Interviewer: The target is Repressor, with the sequence: MTIDYSKLKGRIKEKYGSQQDFAKAIGLSEKIISDKLNNKSYWKQSDIDAATELLGIKKEDIGIYFFN

The starting nanobody, numbered sequentially along its chain, is: QVQLVESGGGLVQAGGSLRLSCAASGFTSSYYAMAWFRRAPGKEREFVAAISGRGGSTYYADSVKGRFTISRDHAKNTVSLQMNSLRPEDTAVYYCAAGGNYPPPPSEPEEYDYWGQGTRVTVSA

Predicted structure:
């Protein structure tokens, strides 16, 4: 089942301007981030935790970004 | 402050049953794939069972299929492993692990970033 990452992509652009800059901040390659955002791979819990912190996403809102 | 705490291990005779429990804190475990792995002395971690997030599909290693049942209690934020018809080869330290937003839970331990301390299960002949 695929996840709609539209809101996450929007938040990345808002906070970092690009997926490349977000990838640098989280310590992953841009290809890894792109693959996750295009449902070619999935997010480990540790990566969700890191992304949530970097993007200022509240814990109660993670469902909107990563589990819709 | 993600924590996973296993309990329910112990000594049991072959043919007996044990129920392991994994209490999760610091996150809502129902979003995530959750798994049990085990490590026998001198061996690497071996996949035992997993339960997917959301839909709750269950997955088992061939060696435990039909004997073990994984389940999740959303209200208690716990994952359990009911182990029936235990055999001496089931002797191991059992670990609870939390995965990501995977639809099918992976059987590779490298895909799980959070681990409990383990609970020891000893099955005597």
């Amino acid at each position: 089942m695929t996840i709609d990452y539209s809101k996450l992509k929007g938040r990345i652009k808002e906070k970092y301007g690009s997926q490349q800059d977000f990838a640098k901040a989280i310590g992953l390659s841009e290809k890894i981030i792109s693959d996750k955002l295009n449902n070619k791979s999935y997010w480990k819990q540790s990566d969700i935790d890191a992304a949530t912190e970097l993007l200022g996403i509240k814990k109660e809102d993670i469902g909107i970004y990563f589990f819709n | 402050q993600v924590q996973l705490v296993e309990s329910g291990g112990g000594l049991v005779q072959a043919g007996g049953s044990l129920r392991l429990s994994c209490a999760a804190s610091g996150f809502t475990s129902s979003y995530y794939a959750m798994a049990w792995f085990r490590r026998a002395p001198g061996k690497e971690r071996e996949f035992v069972a997993a339960i997917s997030g959301r839909g709750g599909s269950t997955y088992y290693a061939d060696s435990v299929k039909g004997r073990f049942t994984i389940s999740r209690d959303h209200a208690k934020n716990t994952v359990s492993l009911q182990m029936n018809s235990l055999r001496p080869e089931d002797t191991a330290v059992y670990y609870c692990a939390a995965g990501g937003n995977y639809p099918p839970p992976p059987s590779e331990p490298e895909e799980y970033d959070y681990w409990g301390q383990g609970t020891r299960v000893t099955v005597s002949a």

Designer: All structures and binding changes here are computed predictions, unconfirmed by measurement.

Interviewer: What does P104E, in the binder's CDR3 loop, do?

Designer: Predicted binding is stronger, and the edit enters the working design. Neither proline nor glutamate keeps a steady hold on the target, though binder Y32 now rests against target I62. Removing proline may let the loop settle differently, but the contacts offer no direct explanation.

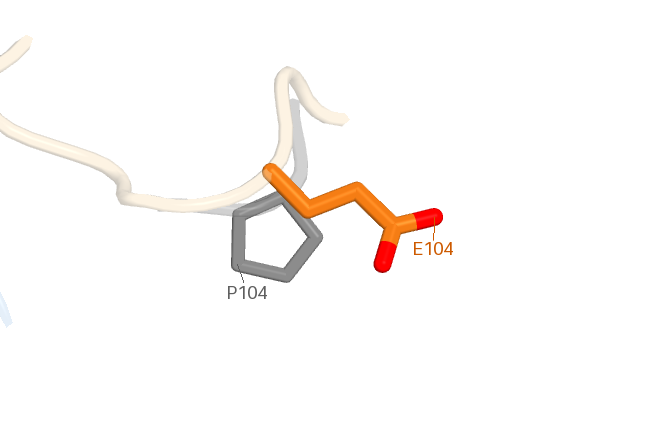
P104E, with the old side chain gray and the new one orange; target residues, otherwise blue, are too distant to appear. The close-ups each come from a single predicted structure, whose polar contacts are dashed; a bond that most other predictions lack is treated as absent in the text.

Interviewer: And P103I/S107T/E110D, all in CDR3?

Designer: They score about level with the working design and are not kept. Isoleucine lies against target M1 and Y42 as proline does, position 107 has no lasting contact, and either acid at 110 only grazes target K44. Binder N101 loses its packing with target Y42, at no evident net cost.

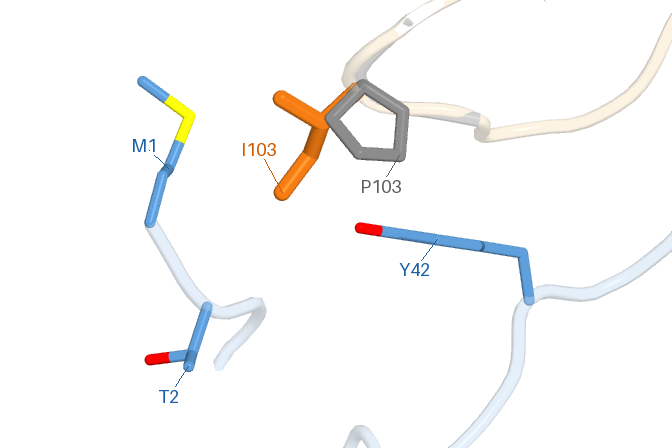
P103I beside target M1, T2 and Y42.

Interviewer: What about N101I, in the same loop?

Designer: The calculation strongly disfavors it. Binder N101 nestles among target I3, Y42, W43, I48 and F67, hydrogen-bonding to target Y5 and the backbone of W43 and F66. Its main chain also pairs with that of target W43. Isoleucine has no side-chain amide, so it probably leaves polar groups in this pocket unsatisfied. That is an inference, since the variant cannot be placed reliably.

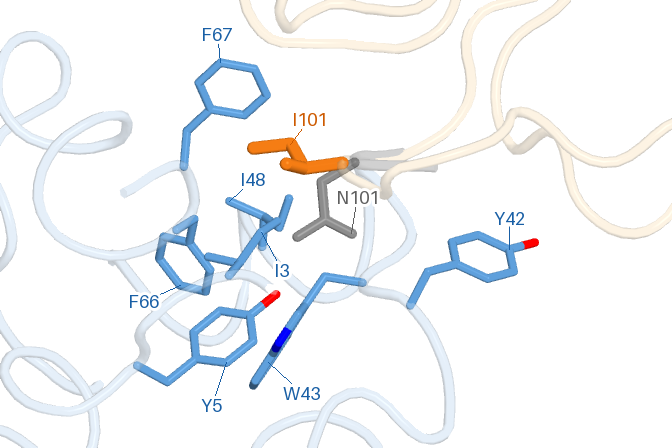
N101I among target I3, Y5, Y42, W43, I48, F66 and F67.

Interviewer: How does an aromatic ring fare there, with N101F?

Designer: It scores far below the working design, with no dependable binding geometry. Phenylalanine might seem suited to such hydrophobic neighbors, but it is probably too bulky, and its ring cannot replace the amide's hydrogen bonds.

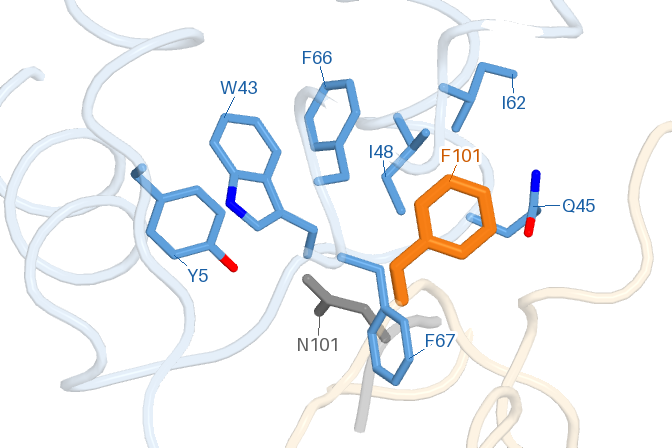
N101F with target Y5, W43, Q45, I48, I62, F66 and F67.

Interviewer: What happens with A98T/P103I/D113L in CDR3?

Designer: The combination comes out far behind in the prediction, and its placement is uncertain. Binder D113 ordinarily lies against target K44 and S46, hydrogen-bonding to the serine's side chain and backbone. Leucine's side chain cannot form those bonds, which makes it a plausible cause, though this round does not separate the edits.

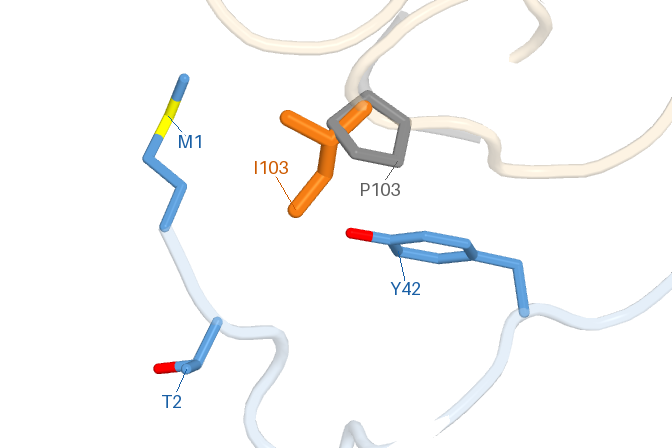
P103I near target M1, T2 and Y42.

Interviewer: And E110T alone?

Designer: Predicted binding is essentially unchanged, so the working design stays. Glutamate only brushes target K44, while threonine gains a backbone hydrogen bond with it. An extra bond in a model need not bring a net benefit.

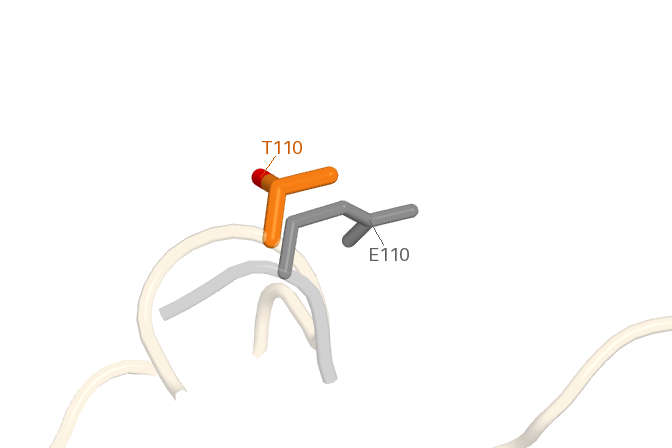
E110T, with no target residue near enough to draw.

Interviewer: What does N101P do?

Designer: It is predicted to impair binding severely, and no trustworthy complex emerges. Proline lacks both the side-chain amide and the backbone NH, and it restricts the loop's shape. That could disrupt the main-chain pairing with target W43 along with the pocket's other hydrogen bonds.

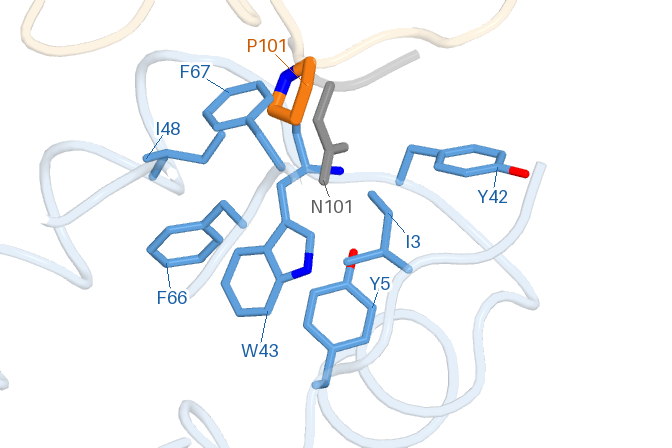
N101P, laid onto the earlier pose, with target I3, Y5, Y42, W43, I48, F66 and F67.

Interviewer: Suppose the neighbors change too, in G100N/N101F/Y102F?

Designer: Predicted binding is much weaker, with no convincing fit. Binder G100 sits just beside target W43, K44 and Q45, where a side chain may crowd the loop. Binder Y102, which leans on target Y42, loses its hydroxyl. These two edits do not rescue N101F, but their own effects cannot be read here.

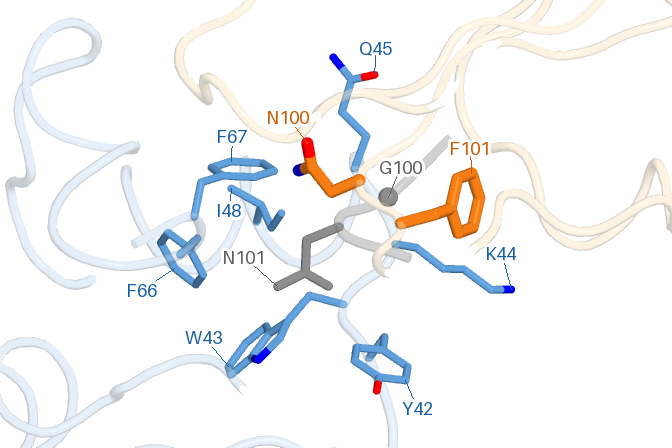
G100N/N101F overlaid on the earlier pose, with target Y42, W43, K44, Q45, I48, F66 and F67.

Interviewer: What about a compact side chain, with N101V?

Designer: It too scores far below the working design, and its position on the target is unresolved. Valine is close to asparagine in size, so bulk alone is an unlikely explanation. What it shares with isoleucine, phenylalanine and proline is a side chain unable to hydrogen-bond, which suggests that the bonds to target Y5, W43 and F66 are what count.

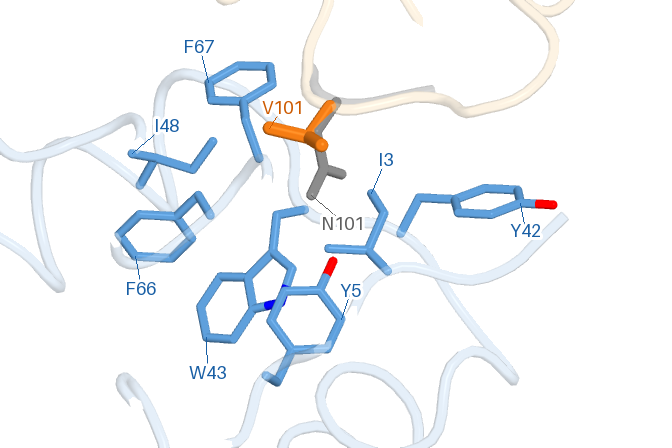
N101V amid target I3, Y5, Y42, W43, I48, F66 and F67.

Interviewer: How about E110Y?

Designer: The calculation has no real preference, and glutamate stays. Like glutamate, tyrosine just skims target K44. With aspartate and threonine tolerated as well, this side chain seems to matter little.

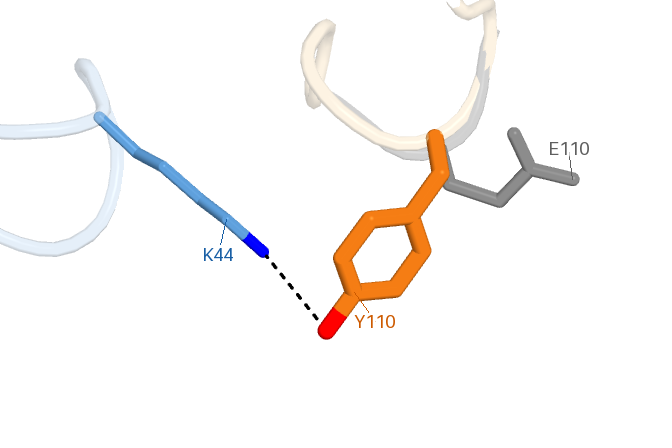
E110Y next to target K44.

Interviewer: What comes of S29F/P103I/Y114N, spanning CDR1 and CDR3?

Designer: The set is predicted to improve binding, and all three edits join P104E in the working design. Isoleucine at 103 keeps proline's contacts with target M1 and Y42 and also reaches T2 and I3. Binder Y114 lies against target Q45 and S46 and hydrogen-bonds to D49, whereas asparagine bonds to Q45 instead. Position 29, in CDR1, has no persistent contact before or after.

Elsewhere, binder E104 gains a backbone hydrogen bond to target Y42, while binder Y32, N101 and D113 lose their packing with target I62, Y42 and K44, respectively. The loop may be seating itself differently. No single edit can take the credit, especially as P103I also belongs to an earlier set that makes no difference.

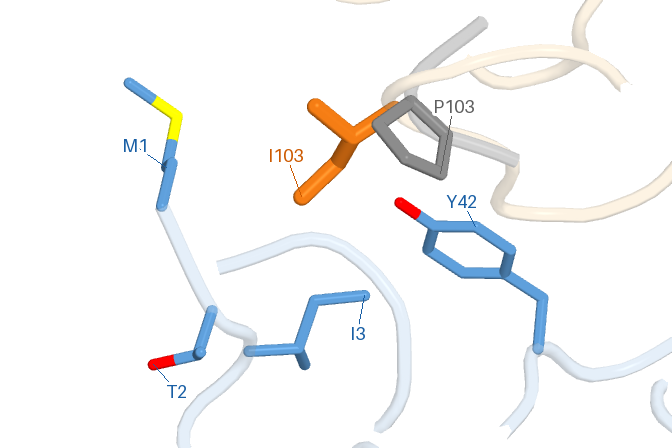
P103I with target M1, T2, I3 and Y42.

Interviewer: And F27D/Y102R/D113L?

Designer: That trio is heavily disfavored by the calculation, which finds no reliable complex. Binder F27, in CDR1, only grazes target Q45. Y102R replaces a ring resting on target Y42 with a flexible, positively charged chain, and D113L again removes a hydrogen-bonding partner of target S46. Both sets containing D113L fare badly, which casts suspicion on it without isolating it.

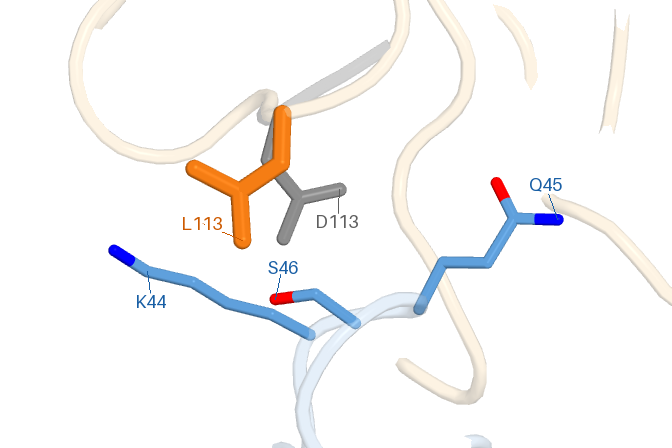
D113L, superimposed on the earlier pose, with target K44, Q45 and S46.

Interviewer: What does E111W, in CDR3, do?

Designer: It comes out ahead in the prediction and is carried forward. Glutamate hardly reaches target K44, whereas tryptophan packs against both Y42 and K44. Its broad ring plausibly suits the tyrosine ring and the hydrocarbon stretch of the lysine. Binder Y102 and D113 now also press on target K44, and D113 adds a hydrogen bond to the backbone of target Q45, although binder E110 loses a backbone bond to that lysine.

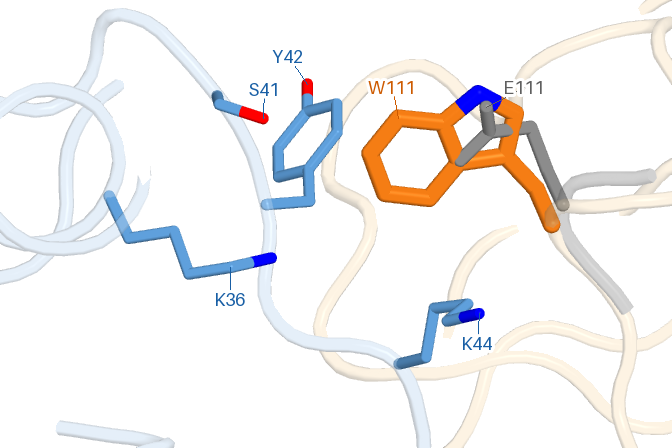
E111W beside target K36, S41, Y42 and K44.

Interviewer: How does A98T do by itself?

Designer: It scores on a par with the working design and is left out. Alanine makes only glancing contact with target Q45, while threonine hydrogen-bonds to it, and binder R54 in CDR2 picks up a bond to the backbone of target F67. The cost of taking polar groups out of water may offset those gains.

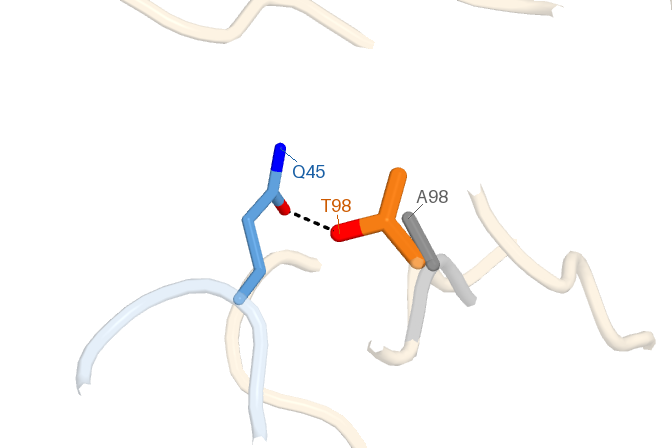
A98T near target Q45.

Interviewer: And G100Y?

Designer: Predicted binding is far weaker, and the binder cannot be positioned with any certainty. Glycine lightly touches target W43, K44, Q45 and F67, right beside binder N101. There is probably no room for a tyrosine ring, or the loop may need a backbone shape that glycine adopts most easily.

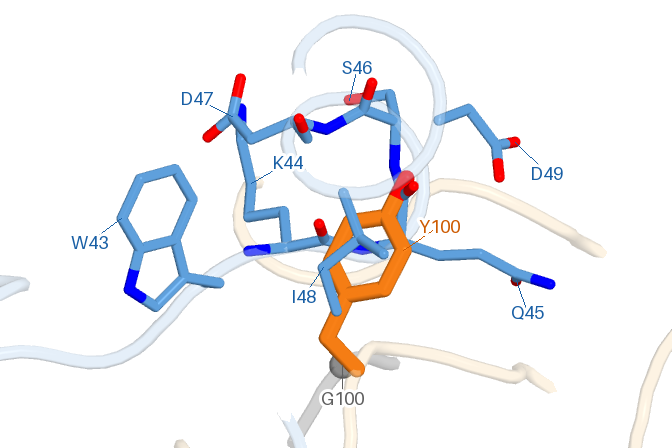
G100Y, placed on the earlier pose, with target W43, K44, Q45, S46, D47, I48 and D49.

Interviewer: What about N101V/W111E/N114Y?

Designer: The variant falls far behind in the prediction, with no credible arrangement on the target. It gives up the tryptophan on target Y42 and K44, the asparagine bonded to target Q45, and the amide in the pocket. N101V alone is very damaging in an earlier round, so it may be enough to explain this.

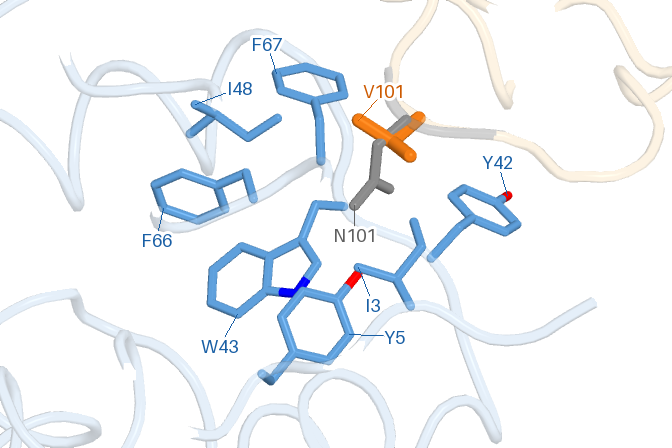
N101V surrounded by target I3, Y5, Y42, W43, I48, F66 and F67.

Interviewer: What happens with W111Q?

Designer: It scores far below the working design, so tryptophan stays. Glutamine still lies against target Y42 and makes a backbone hydrogen bond to it, but the packing on target K44 is gone. Binder Y102 also lets go of that lysine, and binder D113 loses its bond to the backbone of target Q45. New contacts from binder Y32 to target I48 and binder R54 to target F67 do not compensate. With glutamate also behind tryptophan, a large ring covering both target Y42 and K44 appears to be the useful feature.

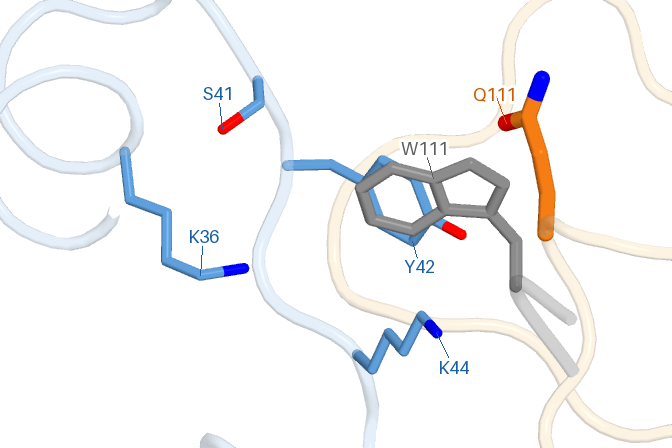
W111Q with target K36, S41, Y42 and K44.

Interviewer: And G100T/Y102L/N114S?

Designer: They are predicted to impair binding greatly, leaving no dependable model of the complex. Threonine puts a branched side chain in glycine's place, leucine replaces the ring against target Y42 and K44, and serine may be too short to reach target Q45. Losing glycine is a likely cause given G100Y, but the three effects are entangled.

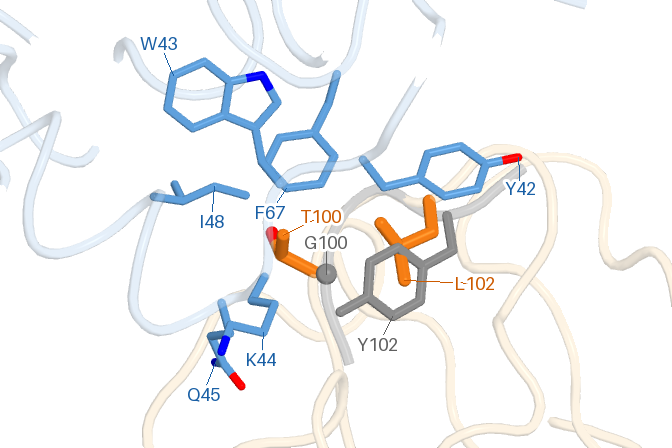
G100T/Y102L, laid over the earlier pose, with target Y42, W43, K44, Q45, I48 and F67.

Interviewer: What does I103S do?

Designer: Predicted binding stays about the same, and isoleucine is retained. Serine gives up the packing on target M1, T2, I3 and Y42 but hydrogen-bonds to Y42, while binder R54 gains a bond to the backbone of target F67. Either these changes balance, or isoleucine's packing contributes less than its extent suggests.

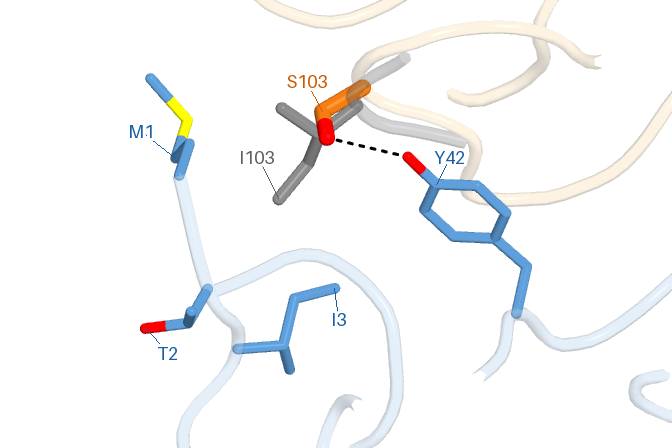
I103S alongside target M1, T2, I3 and Y42.

Interviewer: Which design is best overall?

Designer: The working design with S29F/P103I/P104E/E111W/Y114N. It scores far above the starting nanobody, and its interface is predicted with confidence. Its sequence is: QVQLVESGGGLVQAGGSLRLSCAASGFTFSYYAMAWFRRAPGKEREFVAAISGRGGSTYYADSVKGRFTISRDHAKNTVSLQMNSLRPEDTAVYYCAAGGNYIEPPSEPEWYDNWGQGTRVTVSA

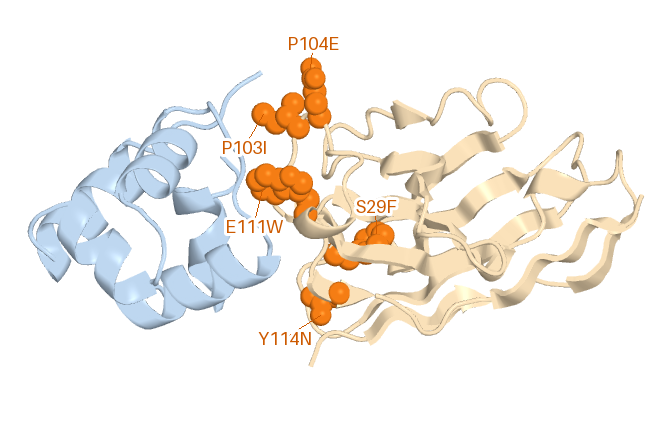
The whole final complex, with the target pale blue, the binder pale orange and the side chains that differ from the start as orange spheres.

Interviewer: So what does this target want from a binder?

Designer: The predictions favor an interface carried mainly by CDR3 and anchored by asparagine at 101, whose small amide finds hydrogen bonds to target Y5, W43 and F66 in an otherwise hydrophobic pocket. They favor glycine beside it at 100, and a large aromatic side chain, tryptophan, at 111 across target Y42 and K44.

Tyrosine at 102, on that same patch, and aspartate at 113, bonded to target Q45 and S46, also look worth keeping, though they change only alongside other edits. Glutamate is preferred to proline at 104, while F29, I103 and N114 are supported only as a group. In CDR1, binder Y31 and Y32 lie against target F67 and its surroundings, but no round tests them.

Positions 98, 103 and 110 tolerate some variety, and added hydrogen bonds there bring no predicted gain. What the predictions warn against is a hydrophobic residue at 101, added bulk at 100, a smaller polar residue at 111 and, less certainly, leucine at 113.